# Reshaping a nanobody against a transposase

The target was an IS116/IS110/IS902 family transposase from Eubacteriales, possibly just one domain of it. The nanobody's site was a surface of helices and loops that mixed hydrophobic and polar groups.

Target sequence: MPYNANTELIITETANELISLVDTLERLRIEMNRIASQLPEYPVVLSLHGVGTTLGPQLIAEIGDVRRFHNRKALIAYAGIDSSPYQSGTIDIKSRGISKRGSATLRKTLFTVMDCILRHKHTDEPVYQFLDKKRPEGKHYYVYMIAGCNKFLRIYYAKVSEYLNSLEK

Starting nanobody: EVQLQESGGGLVQAGGSLRLSCAASGSSISGYVPGWYRQAPGKQREVVAVISDDGDTAYVDSVKGRFTISRDNAKNTVYLQMNSLKPEDTAVYYCNVVRVGSTFLNEWGKGTLVTVSS

Here is the predicted structure of the unmutated complex.
Amino acid sequence: MPYNANTELIITETANELISLVDTLERLRIEMNRIASQLPEYPVVLSLHGVGTTLGPQLIAEIGDVRRFHNRKALIAYAGIDSSPYQSGTIDIKSRGISKRGSATLRKTLFTVMDCILRHKHTDEPVYQFLDKKRPEGKHYYVYMIAGCNKFLRIYYAKVSEYLNSLEK
Amino acid sequence: EVQLQESGGGLVQAGGSLRLSCAASGSSISGYVPGWYRQAPGKQREVVAVISDDGDTAYVDSVKGRFTISRDNAKNTVYLQMNSLKPEDTAVYYCNVVRVGSTFLNEWGKGTLVTVSS
């Protein structure tokens, strides 16, 4: 691309727009965390590996009170990941693939949590152990990441429900 | 196994201050997420303050700017500094620590009463 004053202006204006978007996203992140921090499940959600003040509020907002789901399979179906290849073992993944009626936003958040777990490498954490064990087995990225999300939501359902119930005595 | 003991509660006039302490024994609370909860008579237990593993703090809106949560891992203790107390702050205050790892740990103290008189 030839360098000239017009190209320099476009680059500068694009950079300024990106800076403005980053500032807006940071303010929204802080406000979401403030609201989420007033909810009773906030401490246990933040105690999950891969989950901090950015992803925790997102999970809480997208799931709500986890006990509104009558079991962990209902939560997994809500996320649209209940037909994991590890669960089915079938060769026709398209016929048993991810439900498109589930929350796409929750799935994106879960994949981000999986990335965070892999980056932080907490060797005593069961989702990390699962992902670390499955990755060198040569399976497709989406196959083992969906299985990791499934395992994470099962832990989430069980431990967040238990924590919320402990508050009610 | 972690055991929690709260102290520092009592009767105080409106506008006064108290400092709650939560001493942990049995094992270190490093890596736990501590929180303070309160339960007024006839009400559900509500979160008051949380300090994340990274040290970020969060507060319910009604106490923000007046209460400060802190931790001292060397003393294995969590604190709640309560300033500018109001009658609506009257409650039993509970300390909680939670960790989800290879095991799930969720421990509660027995509570300490804070009464704020007008």

Numbering ran sequentially along each chain, without an antibody scheme. All structures and binding outcomes were computational estimates, and none was measured.

At the outset, the binder's framework and CDR loops met two main stretches of the target, one around Tyr42 and Pro43, the other running from Lys159 to Leu167. Each step was made on the best design so far, the incumbent, and compared with it.

## Ser52 to Asp, Val100 to Thr, Asn106 to Ser

The binder's Ser52 grazed target Leu46, while Val100 rested on target Leu48 and Lys159. Asn106 lay against target Tyr163 and hydrogen-bonded to Ser166. With all three replaced, computed binding went down sharply. No reliable pose emerged, so the contacts could not identify a culprit.

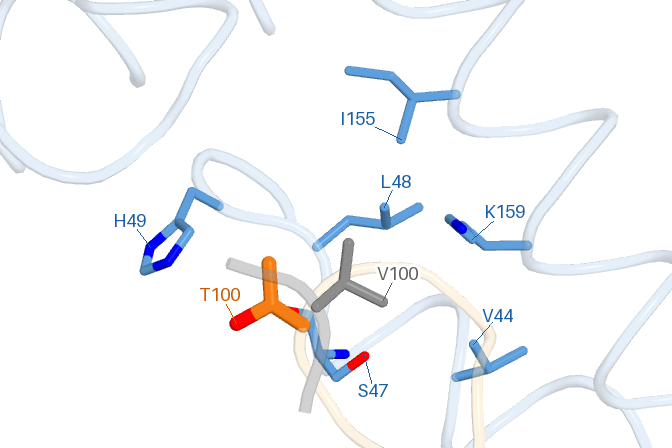
Val100 to Thr, laid onto the earlier pose near target Leu48 and Lys159, with the old side chain gray, the new one orange and target residues blue. Throughout, dashed lines are the polar contacts of just the one model drawn; the discussion ignores those that don't recur across predictions.

## Ala58 to Trp, Tyr59 to Gln

In CDR2, Ala58 sat against target Tyr42, and Tyr59 brushed target Ser37 and Gln38. The pair of replacements ranked far lower. The binder could not be placed with confidence, perhaps because tryptophan needed too much room.

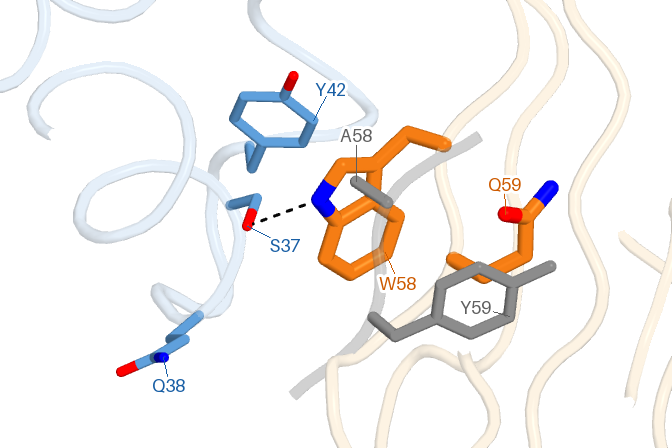
Ala58 to Trp and Tyr59 to Gln, with target Ser37, Gln38 and Tyr42.

## Ala58 to Phe

This step changed only the alanine facing target Tyr42. The predicted effect was strongly negative. Again the pose was uncertain, but a second aromatic replacement suggested that space here was limited.

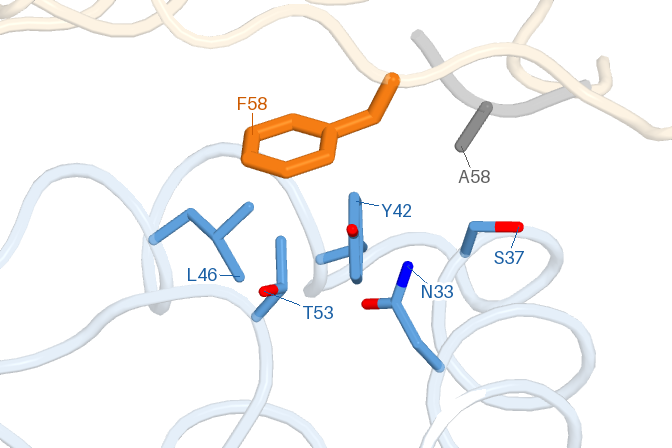
Ala58 to Phe, near target Ser37 and Tyr42.

## Val50 to Ile, Gly101 to Leu

Val50 in CDR2 contacted target Tyr42 and Pro43, while Gly101 in CDR3 skimmed target His49, Asp124 and Pro126. These replacements were predicted to be very harmful. Added bulk at either position might have been responsible, though there was no dependable structure to check.

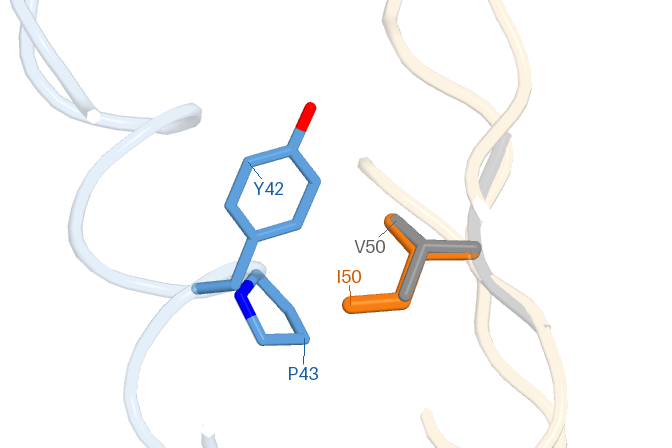
Val50 to Ile, laid onto the earlier pose beside target Tyr42 and Pro43.

## Val98 to Asp

Val98 in CDR3 nestled among target Pro43, Val44 and Tyr163. Computed binding went far down, and no clear pose remained. Burying a carboxylate among such largely nonpolar neighbours probably cost too much.

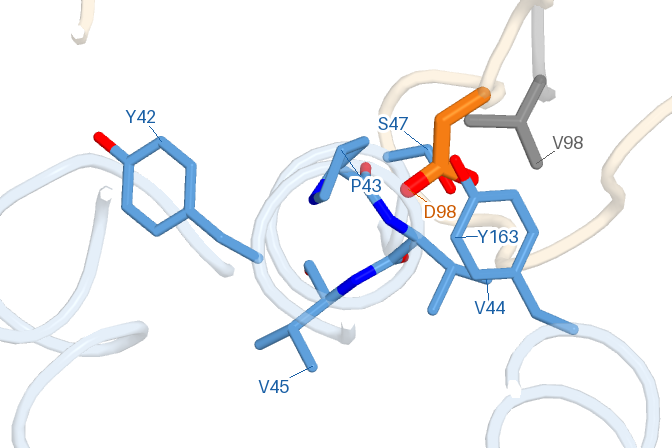
Val98 to Asp, laid onto the earlier pose among target Pro43, Val44 and Tyr163.

## Val50 to Leu, Phe104 to Leu

Val50 touched target Tyr42 and Pro43, and Phe104 in CDR3 lay along target Lys159 and Glu162. The variant ranked lower. Its placement was unresolved; position 50 may have favored valine's size, but neither replacement was isolated in this step.

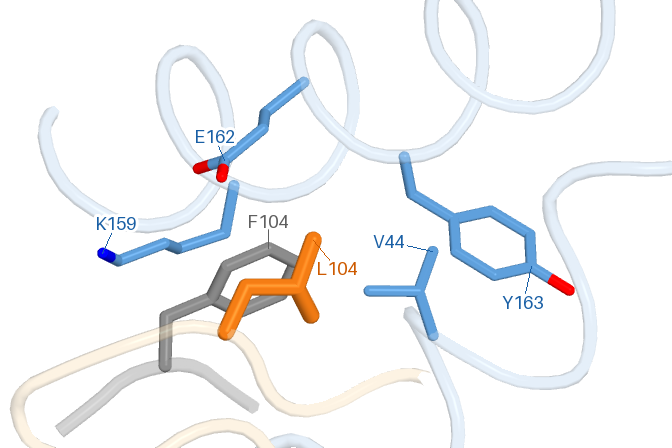
Phe104 to Leu, with target Lys159, Glu162 and Tyr163.

## Asp54 to Arg, Ala58 to Ser, Phe104 to Tyr

Asp54 in CDR2 had no lasting target contact. Ala58 met target Tyr42, and Phe104 met target Lys159 and Glu162. Computed binding went up greatly, and all three replacements entered the incumbent.

Ser58 stayed against target Tyr42 and added a hydrogen bond to it. Tyr104 kept the old ring's partners, Arg54 just reached target His120, and the backbone of binder Val100 gained a hydrogen bond to target Ser47. Serine plausibly supplied a polar group without much bulk, although this step could not divide the credit.

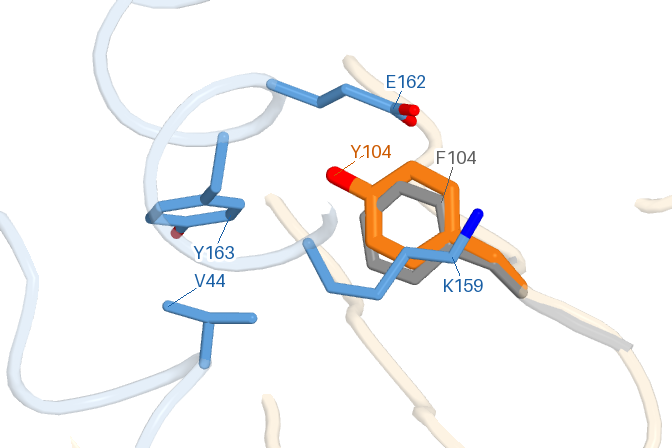
Phe104 to Tyr, with target Lys159, Glu162 and Tyr163.

## Gly31 to Arg, Asp53 to Lys

Neither Gly31 in CDR1 nor Asp53 in CDR2 consistently touched the target. The predicted effect was positive, and both replacements were carried forward.

Arg31 found no stable partner. Lys53, however, lay against target Ser47 and hydrogen-bonded to the backbone of target Leu46, Leu48 and Val51. Lysine's long chain can deliver an ammonium group to backbone carbonyls, making it the likelier contributor.

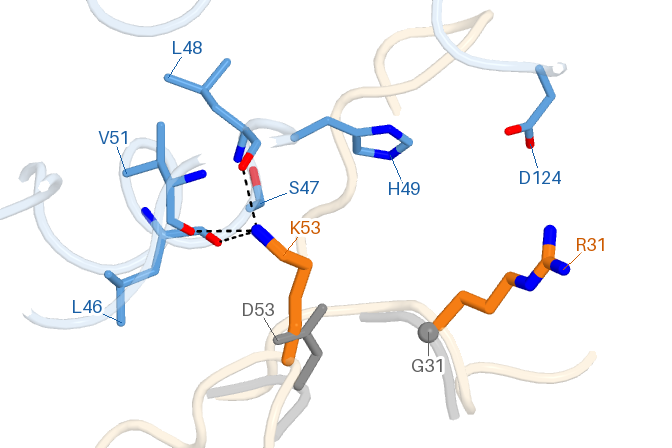
Asp53 to Lys and Gly31 to Arg, with target Leu46, Ser47, Leu48 and Val51.

## Asn96 to Phe

Asn96 in CDR3 both leaned on target Tyr163 and hydrogen-bonded to it. The replacement ranked far lower, with no trustworthy pose. Phenylalanine could not make that bond and may also have crowded the tyrosine.

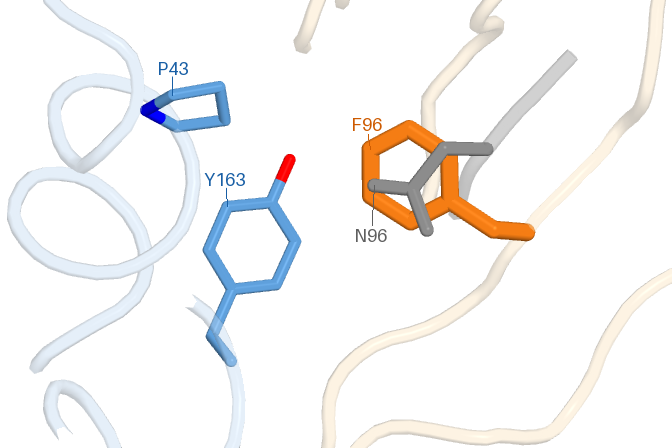
Asn96 to Phe, beside target Pro43 and Tyr163.

## Lys53 to Ser

The binder's Lys53 had been bonding to the target backbone at Leu46, Leu48 and Val51. Shortening it was predicted to be very harmful. Ser53 merely grazed target Leu46, and a new hydrogen bond from binder Ser58 to target Asn33 did not compensate. This supported the idea that lysine's reach and charge mattered.

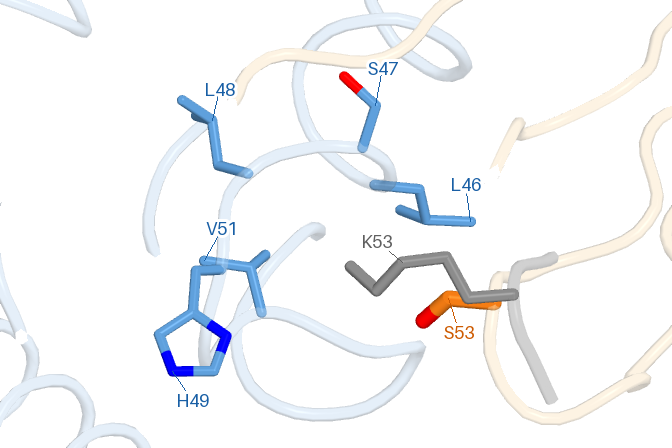
Lys53 to Ser, with target Leu46, Leu48 and Val51.

## Pro34 to Ser

Pro34 in CDR1 made no persistent contact with the target. Computed binding went up, and Ser34 joined the incumbent. Serine made no such contact either, so contacts did not explain the gain. Removing proline might have relaxed the neighbouring backbone.

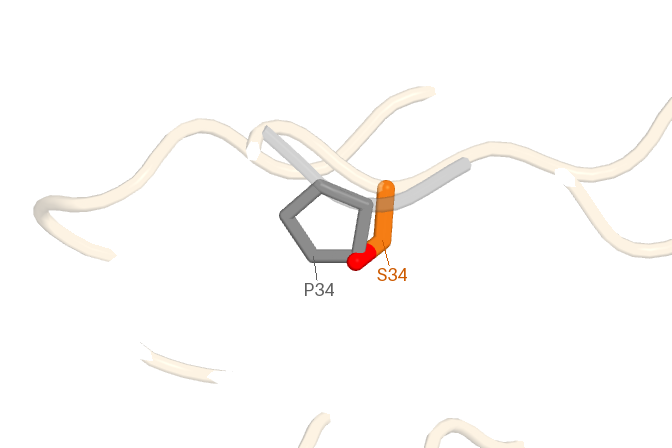
Pro34 to Ser, with no target residue near enough to draw.

## Tyr104 to Leu

The binder's Tyr104 lay along target Lys159 and Glu162. Leucine was predicted to be harmless, ranking about level, and the incumbent kept tyrosine. Leu104 retained both partners and also touched target Tyr163, suggesting that a sizeable nonpolar surface could serve without a ring.

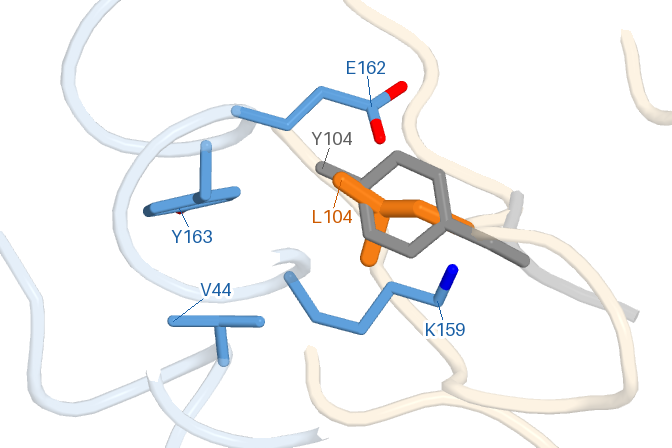
Tyr104 to Leu, with target Lys159, Glu162 and Tyr163.

## Asn96 to Leu

This step returned to the asparagine bonded to target Tyr163. The predicted effect was strongly negative, and the pose was uncertain. Since leucine is near asparagine in size, lost polarity seemed a better explanation than bulk alone.

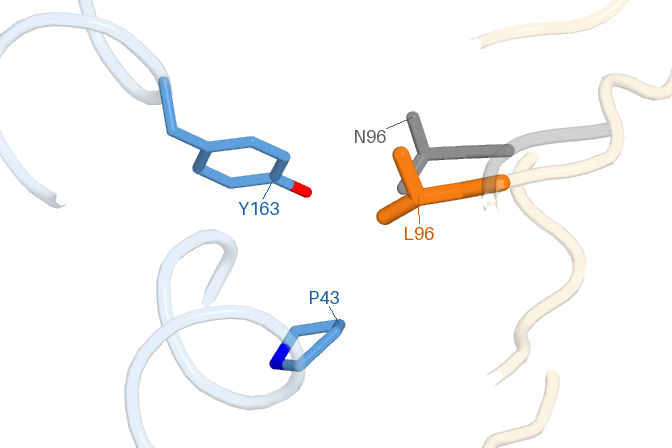
Asn96 to Leu, beside target Pro43 and Tyr163.

## Tyr59 to Leu, Val100 to Leu

Tyr59 lightly touched target Gln38. Val100 contacted target Ser47, Leu48 and Lys159, with its backbone hydrogen-bonded to that serine. Together the replacements ranked lower.

Leu59 gained a backbone hydrogen bond to target Gln38, which binder Val60 now also touched. Leu100 kept its neighbours but lost the bond to target Ser47, a loss that may have outweighed those gains.

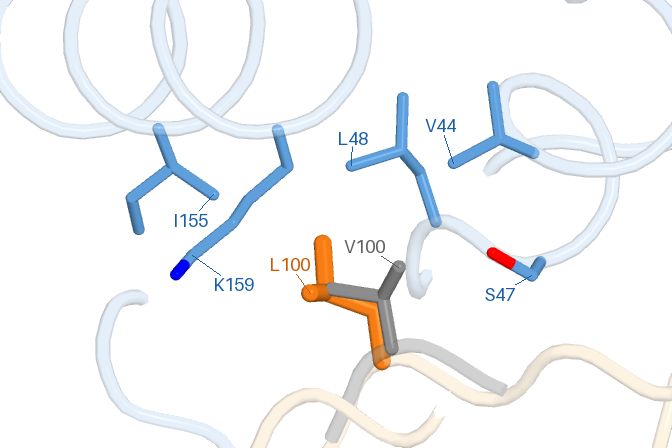
Val100 to Leu, with target Ser47, Leu48 and Lys159.

## Asn96 to Gly, Tyr104 to Ser

Asn96 engaged target Tyr163, while Tyr104 covered target Lys159 and Glu162. With both trimmed, computed binding went down steeply.

Gly96 lost regular contact, and Ser104 only brushed target Lys159. Binder Tyr37 and Val47 also let go of target Pro40 and Leu39, respectively, although CDR2 gained contacts with target Tyr42 and Gln38. Removing CDR3 support apparently shifted the wider interface.

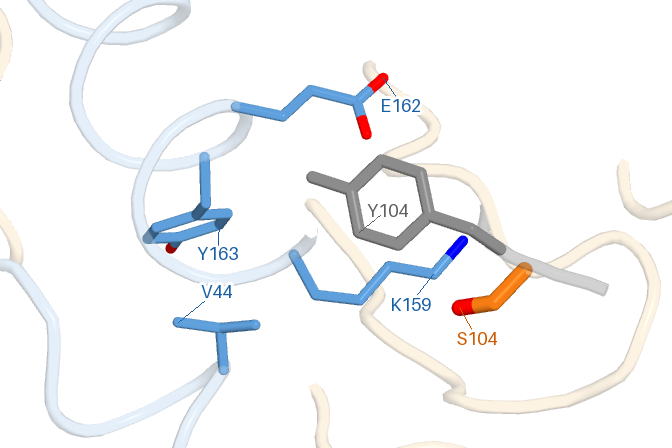
Tyr104 to Ser, with target Lys159, Glu162 and Tyr163.

## Asn96 to Trp, Arg99 to Thr

Within CDR3, Asn96 bonded to target Tyr163, and Arg99 skimmed target Ser47. This variant ranked far lower and gave no credible pose. The result fitted the sensitivity of position 96, though Thr99 could have contributed.

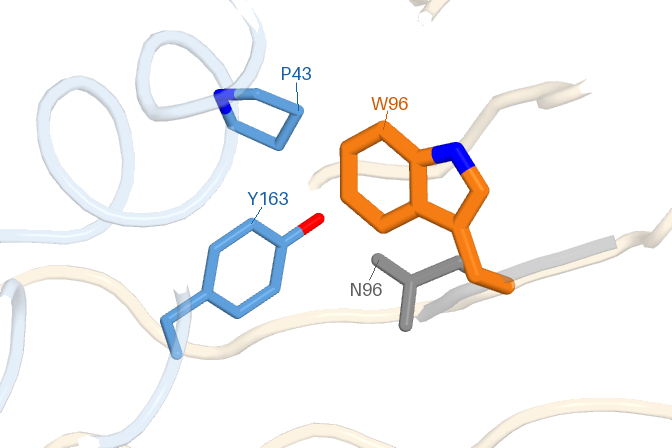
Asn96 to Trp, laid onto the earlier pose beside target Pro43 and Tyr163.

## Ser58 to Ala

By now, the incumbent's Ser58 was hydrogen-bonded to the backbone of target Ser37. Restoring alanine was predicted to be harmful. Ala58 rested on target Tyr42 without that bond. Binder Val60 gained contact with target Gln38, but binder Tyr37 and Val47 lost packing around target Pro40. The hydroxyl probably helped seat the binder.

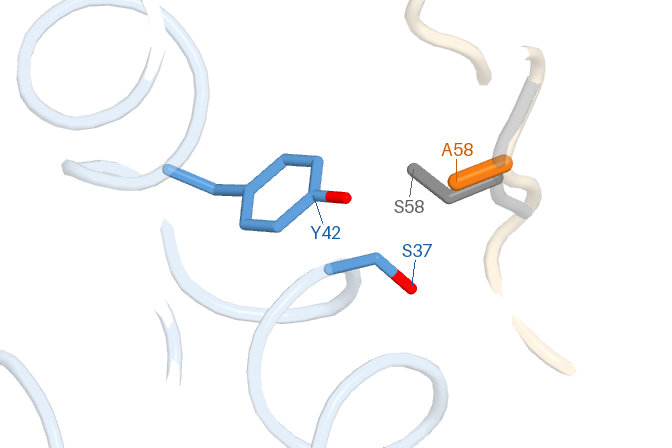
Ser58 to Ala, with target Ser37 and Tyr42.

## Tyr59 to Phe, Asn96 to Asp, Tyr104 to Ile

Tyr59 grazed target Gln38, Asn96 bonded to target Tyr163, and Tyr104 met target Lys159 and Glu162. Computed binding went far down, leaving the pose unresolved. A negative charge at position 96 was a plausible cause, but could not be separated from the other replacements.

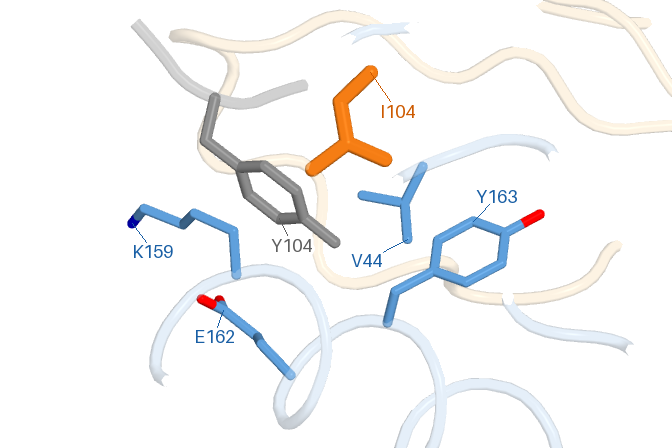
Tyr104 to Ile, laid onto the earlier pose near target Lys159 and Glu162.

## Gly31 to Arg, Pro34 to Ser, Asp53 to Lys, Asp54 to Arg, Ala58 to Ser and Phe104 to Tyr together

The best design carried these six replacements. It ranked far higher than the start, and its interface was predicted with confidence.

Final nanobody: EVQLQESGGGLVQAGGSLRLSCAASGSSISRYVSGWYRQAPGKQREVVAVISKRGDTSYVDSVKGRFTISRDNAKNTVYLQMNSLKPEDTAVYYCNVVRVGSTYLNEWGKGTLVTVSS

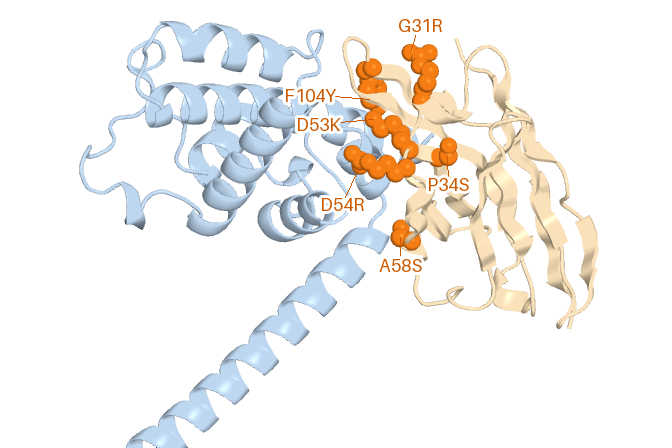
The whole final complex, with the target pale blue, the binder pale orange and side chains that differ from the start as orange spheres.

So what did this target want? The predictions favored a compact hydrophobic core, with binder Val33, Val50 and Val98 around target Pro43, and binder Tyr37 and Asn96 hydrogen-bonded to target Tyr163. Around it, binder Asp61 formed a salt bridge with target Arg34, binder Val100 bonded through its backbone to target Ser47, and binder Asn106 and Trp108 bonded to target Ser166.

On the binder, they also favored a small hydroxyl side chain at 58, tyrosine or leucine at 104, and serine over proline at 34. Lysine was preferred at 53, although its backbone bonds were not among the final model's contacts. The predictions argued against aromatic bulk at 58, a negative charge at 98 and replacing Asn96. Less certainly, because those replacements came with others, they discouraged enlarging Val50 or Val100.